# Designing a minibinder against an OmpH family outer membrane protein

The target is an OmpH family outer membrane protein from Planctomycetota, or possibly one domain of it.

Target sequence: MRKFLISSAVLAGLASVFVNAYGQNAATGGTKKAVTPAAAAASQAEAPHKIALIDMGRVFKEYKKIEVLKEDWKSEFQVNEENAKKLTAQVQQVIEQMKEFKQGSPEFIKLEKQQTDLAAKLGAFKQTAQRELLRKEAELLKTVYLETMDVVEKFSERFGYTLVMRFNSDTFEGEDMSKMQLVMNRVIVFHRAEDDLTDGVIKYLNRQFDNGQPKATDSRPGAGTPRIANQK

Starting binder: MEELEKKLKKALKLAIEEGADFDEVEEAVGVDDDDFSFIHIGYYYAKAHQNDGYSFEELYEKSKKAAIEFVEKEKK

All structures here are predicted, and every verdict on binding is computed from them rather than measured.

## The charged rim and the aromatic patch

The first candidate changes the binder's lysine 47 to leucine and glutamate 74 to arginine. Against the parent, here the starting design, this is predicted to leave a far poorer binder. The parent's Lys47 only grazes target Glu194, while its Glu74 forms a salt bridge with target Lys154. An arginine might repel that lysine, but the candidate has no reliable placement in which to check.

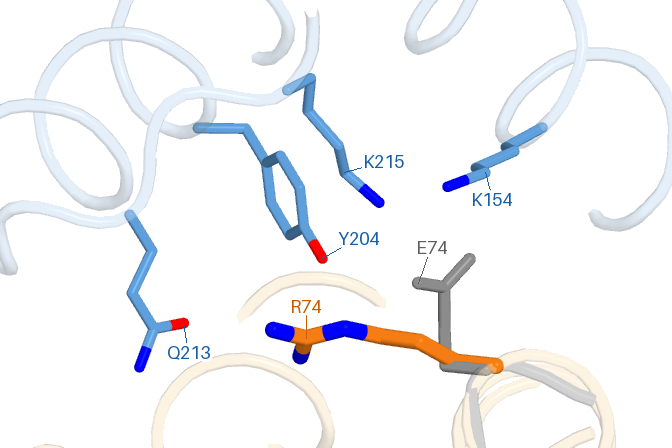
Glutamate 74 to arginine, overlaid on the parent's pose near target Lys154 and Tyr204, with the old side chain gray, the new one orange and target residues blue. Throughout, dashed lines are the polar contacts of just the one model drawn; some don't hold up in repeat predictions, and the text doesn't count them.

The predicted effect of changing aspartate 33 to tryptophan and phenylalanine 36 to aspartate is negative. Binder Phe36 lies against target Lys203, Tyr204 and Arg207. Asp36 keeps only Arg207 of these, taking over the salt bridge from position 33, and both new residues reach target Asn211. The replacement charge pair apparently cannot make up for the lost aromatic packing.

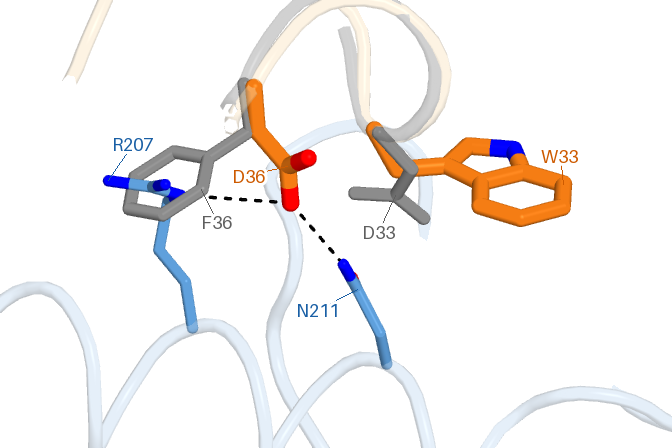
Phenylalanine 36 to aspartate and aspartate 33 to tryptophan, beside target Arg207 and Asn211.

With tyrosine 44 changed to glutamine and phenylalanine 70 to isoleucine, the binder's hold is expected to loosen sharply. In the parent, Tyr44 covers target Phe159 and Gly200, and Phe70 nestles among target Lys154, Phe155, Arg158 and Tyr204. No trustworthy complex emerges, plausibly because removing both rings strips away too much nonpolar surface.

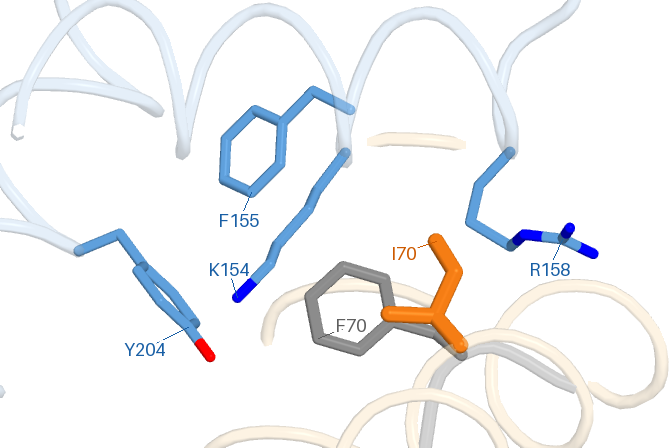
Phenylalanine 70 to isoleucine on the parent's pose, among target Lys154, Phe155, Arg158 and Tyr204.

Carrying aspartate 23 to arginine and glutamate 26 to tryptophan, the binder forms a predicted interaction much weaker than the parent's. Both original acids pair with target Lys203, and Glu26 also pairs with target Arg207. The candidate's position is uncertain, but a positive charge and a bulky ring probably suit this basic patch poorly.

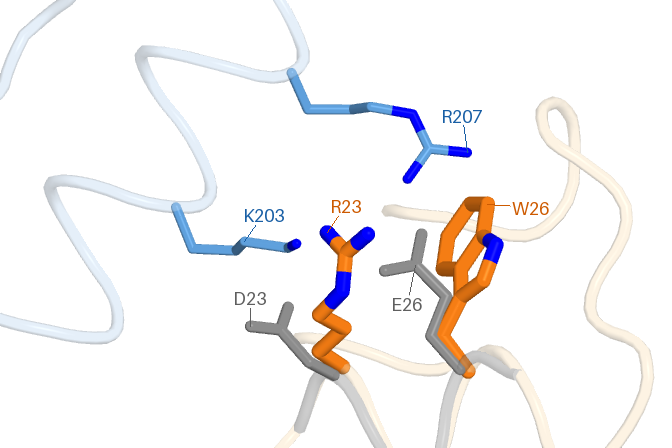
Aspartate 23 to arginine and glutamate 26 to tryptophan on the parent's pose, near target Lys203 and Arg207.

Changing aspartate 33 to glutamate and phenylalanine 36 to leucine is predicted to give a poorer binder than the parent. Glu33 keeps the charge but trades the salt bridge to target Arg207 for contact with target Asn211. Leu36 touches Arg207 but misses target Lys203 and Tyr204. Length and shape seem to matter even when the chemical class is conserved.

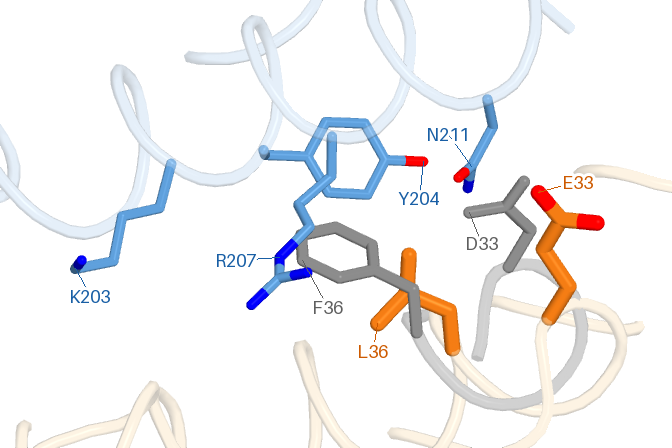
Phenylalanine 36 to leucine and aspartate 33 to glutamate, with target Lys203, Tyr204, Arg207 and Asn211.

## Around target Phe159, Tyr161 and Tyr204

The computed effect of isoleucine 41 to valine with glutamate 69 to tyrosine is negative. Binder Ile41 rests on target Phe155 and Phe159, which valine, one carbon shorter, scarcely reaches. Tyr69 lies against target Arg158 as the glutamate does. The contacts point to looser hydrophobic packing at position 41, though neither change is tested alone.

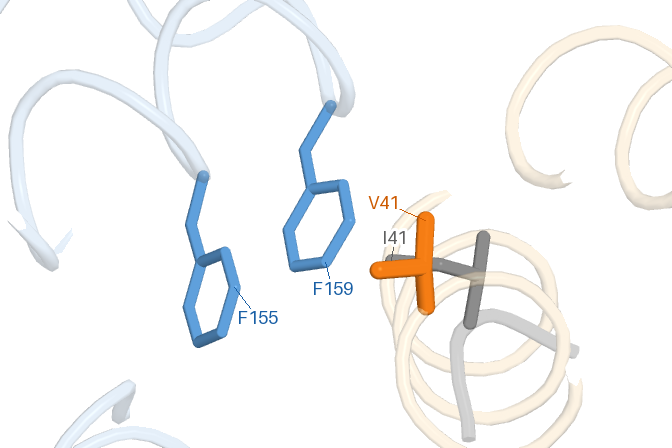
Isoleucine 41 to valine, opposite target Phe155 and Phe159.

Provided alanine 48 goes to serine and lysine 73 to glutamate, the binder's hold is predicted to tighten. Ser48 makes a hydrogen bond to target Tyr161, which alanine only brushes. Replacing Lys73 gives up a salt bridge to target Glu157 but removes a positive charge near target Arg158, and Glu73 has no consistent partner. Either the new bond or reduced repulsion could explain the gain. This candidate becomes the parent.

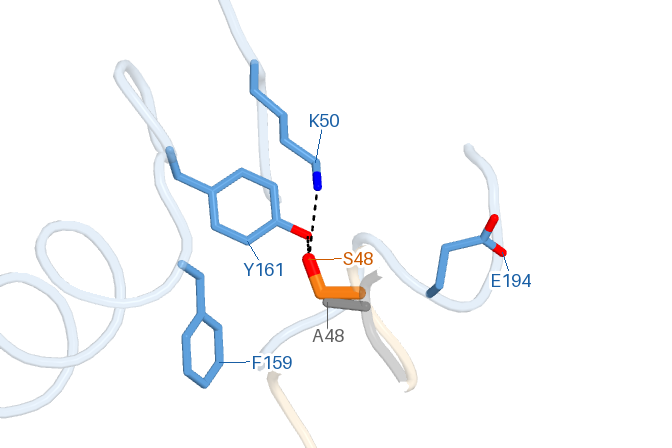
Alanine 48 to serine, with target Lys50, Phe159, Tyr161 and Glu194.

With histidine 40 changed to tyrosine and glutamate 69 to arginine, the modelled interaction is far weaker than the new parent's. Binder His40 fits among target Phe155, Gly200, Lys203 and Tyr204, and Glu69 lies on target Arg158. Tyrosine may crowd its site and arginine may repel Arg158, but without a dependable complex both ideas remain guesses.

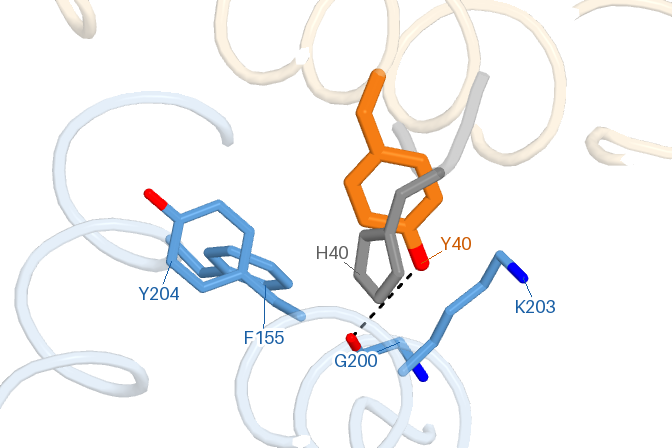
Histidine 40 to tyrosine, among target Phe155, Gly200, Lys203 and Tyr204.

Against the parent, glutamine 50 to glutamate with glutamate 74 to threonine is predicted to leave a poorer binder. In this parent, Glu74 makes hydrogen bonds to target Tyr204 and Gln208, which the shorter threonine loses. Binder Gln50 skims target Glu194, whereas Glu50 holds no lasting contact, perhaps because the acids repel.

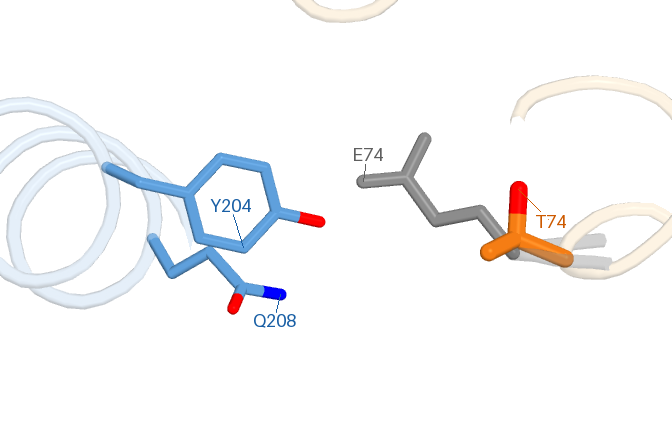
Glutamate 74 to threonine, near target Tyr204 and Gln208.

The predicted effect of phenylalanine 36 to glutamate with alanine 66 to aspartate is strongly negative, and the binder cannot be placed with confidence. Its Ala66 has only a marginal contact with target Arg158 to lose. Removing the ring that covers target Lys203, Tyr204 and Arg207 seems the likelier cause, in line with the earlier replacements of Phe36.

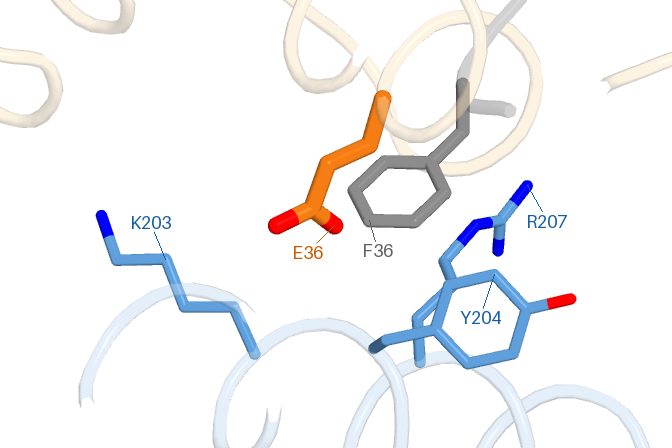
Phenylalanine 36 to glutamate, with target Lys203, Tyr204 and Arg207.

Once phenylalanine 22 becomes tyrosine and tyrosine 45 becomes phenylalanine, the binder's grip is expected to stay about the same. Either ring at 22 leans on target Lys203. Phe45 keeps target Phe159 but lets go of target Arg158, which binder Ala66 now contacts. Neither hydroxyl appears decisive, and the parent is retained.

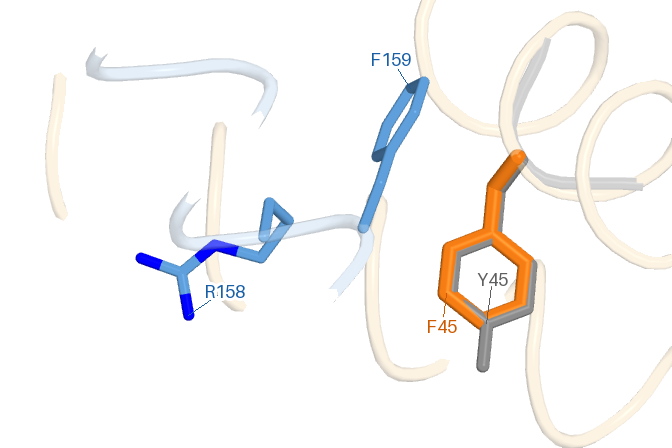
Tyrosine 45 to phenylalanine, beside target Arg158 and Phe159.

Carrying histidine 40 to leucine and serine 48 to threonine, the binder forms a predicted interaction stronger than the parent's. Leu40 keeps the packing against target Tyr204 but sheds histidine's other contacts, including a hydrogen bond to the backbone of target Gly200. Thr48 rests against target Tyr161 in place of serine's hydrogen bond. The contacts do not explain the gain, although more nonpolar side chains may suit these aromatic neighbors. Both changes carry forward.

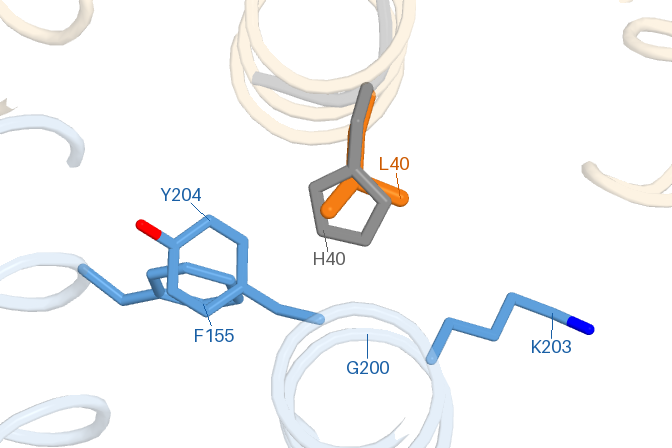
Histidine 40 to leucine, among target Phe155, Gly200, Lys203 and Tyr204.

## The edges near target Glu194, Lys203 and Arg158

Changing lysine 47 to arginine and glutamate 74 to serine is predicted to leave binding essentially unchanged, so the parent stays. Arg47, like lysine, hardly meets target Glu194. Ser74 loses the hydrogen bonds to target Tyr204 and Gln208, suggesting that they are dispensable here. That cautions against blaming the earlier Thr74 result on those bonds alone.

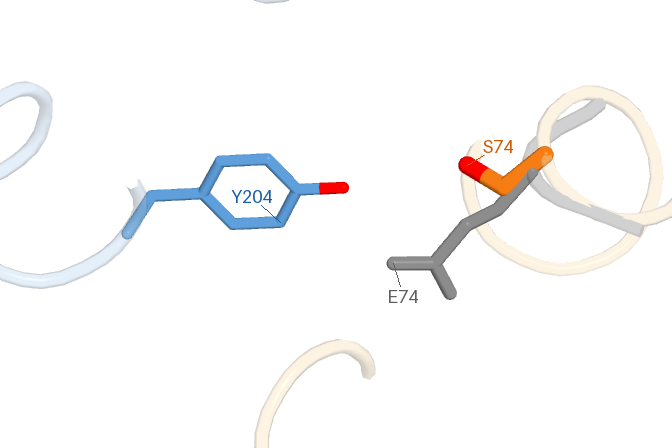
Glutamate 74 to serine, near target Tyr204.

The modelled effect of aspartate 23 to alanine with tyrosine 45 to glutamate is strongly negative. Ala23 cannot keep the salt bridge to target Lys203. Glu45 still touches target Phe159, but the binder shifts and its His49 loses both packing and a backbone hydrogen bond there. The missing charge pair and an acid against a hydrophobic ring could each contribute.

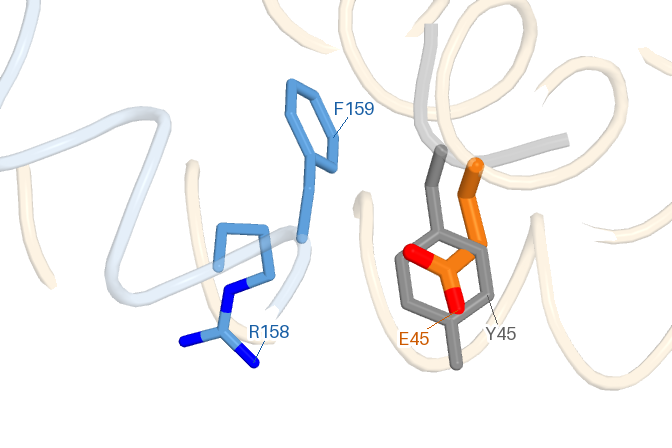
Tyrosine 45 to glutamate, beside target Arg158 and Phe159.

## The binder helix facing target Phe155, Gly200 and Tyr204

With leucine 40 changed to asparagine and glutamate 74 to tyrosine, the hold is predicted to loosen greatly. Asn40 makes only glancing contact with target Tyr204, and binder Phe70 comes off target Phe155. Tyr74 swaps the glutamate's partners for target Lys154 and Glu157. A polar amide is probably a poor substitute for leucine against this aromatic surface.

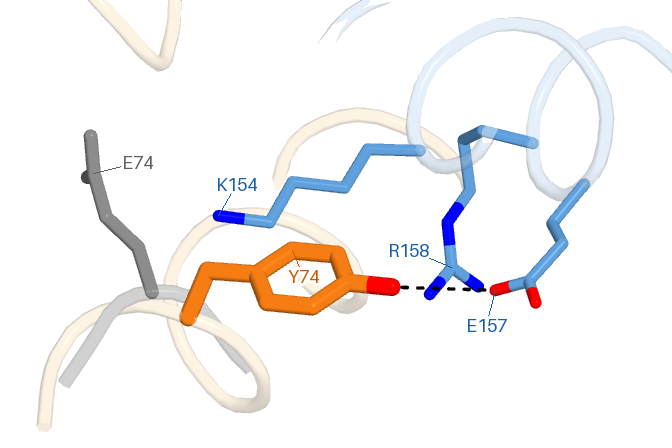
Glutamate 74 to tyrosine, with target Lys154, Glu157 and Arg158.

Carrying aspartate 32 to alanine and leucine 40 to phenylalanine, the binder has a weaker computed interaction than the parent. Phe40 reaches target Phe155, Gly200 and Lys203 as well as Tyr204, while Ala32 gives up only a faint contact with target Arg207. These contacts offer no clear explanation. The ring may fit awkwardly, or the lost acid may matter at longer range.

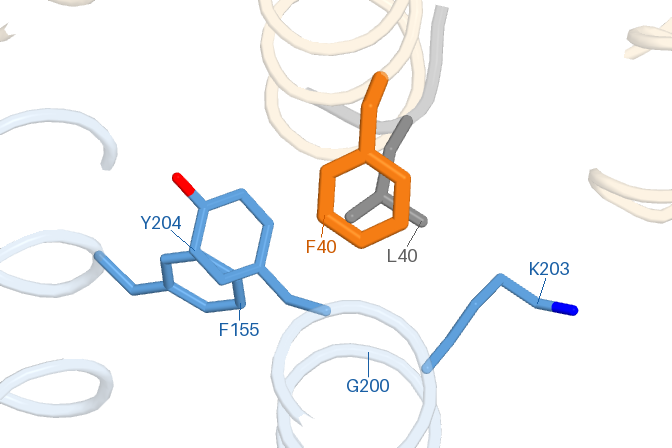
Leucine 40 to phenylalanine, among target Phe155, Gly200, Lys203 and Tyr204.

Against the parent, tyrosine 44 to threonine with glutamate 73 to aspartate is predicted to make a poorer binder. Thr44 keeps target Phe159 but no longer covers target Gly200, and binder Phe36 loses target Tyr204. Asp73 gains a salt bridge to target Arg158, seemingly too little to compensate. Because glycine has no side chain, covering it may take a large residue.

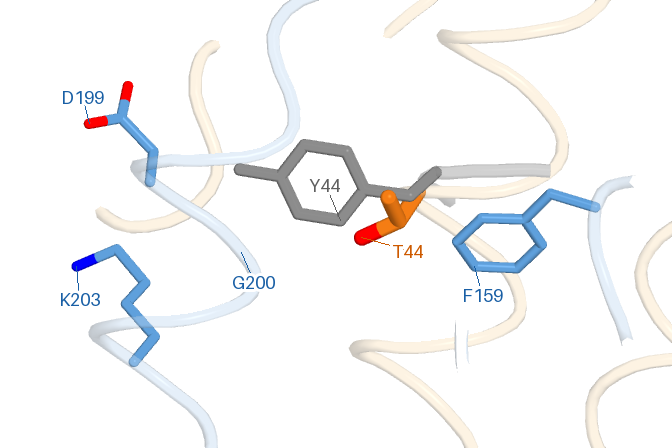
Tyrosine 44 to threonine, with target Phe159, Asp199, Gly200 and Lys203.

The predicted effect of leucine 40 to aspartate with lysine 47 to leucine is strongly negative. Asp40 leaves target Tyr204 to pair with target Arg207, which loses its bridge to binder Asp33. The binder shifts, and its Phe70 parts from target Phe155. Position 47 still only grazes target Glu194, so the new charge is the likelier cause.

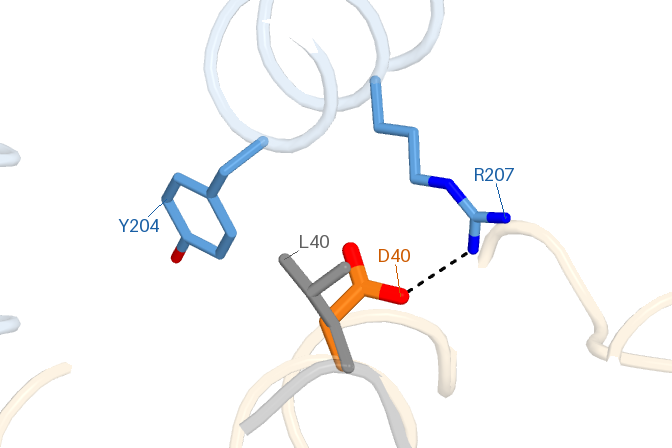
Leucine 40 to aspartate, near target Tyr204 and Arg207.

## What this target wants from a binder

The best design carries histidine 40 to leucine, alanine 48 to threonine (by way of serine) and lysine 73 to glutamate. It is predicted to bind far better than the starting design, with a confidently modelled interface.

Final binder: MEELEKKLKKALKLAIEEGADFDEVEEAVGVDDDDFSFILIGYYYAKTHQNDGYSFEELYEKSKKAAIEFVEEEKK

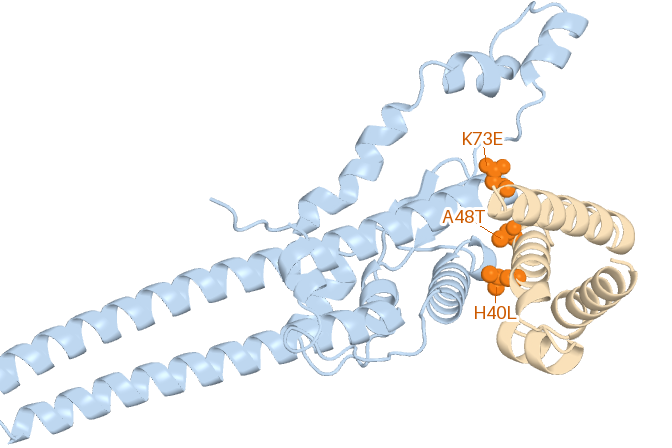
The final complex, with the target pale blue, the binder pale orange and the changed side chains as orange spheres.

The predictions favor a hydrophobic center over target Phe155, Phe159 and Tyr204. On the binder, that means aromatic rings at 36, 44, 45 and 70, isoleucine at 41 and a medium-sized aliphatic residue, leucine, at 40. Tyrosine and phenylalanine appear to serve equally at 22 and 45.

Around that center, they favor acids at binder positions 23, 26 and 33 facing target Lys203 and Arg207, a small hydroxyl-bearing residue at 48 beside target Tyr161, and glutamate over lysine at 73 near target Arg158. Binder positions 47 and 74 tolerate arginine and serine, respectively.

They disfavor shrinking the central packing residues, putting acids at 36, 40 or 45, using asparagine or a large aromatic at 40, and adding positive charge opposite the target's basic residues. Every candidate pairs two changes, so each preference for a single position remains an inference.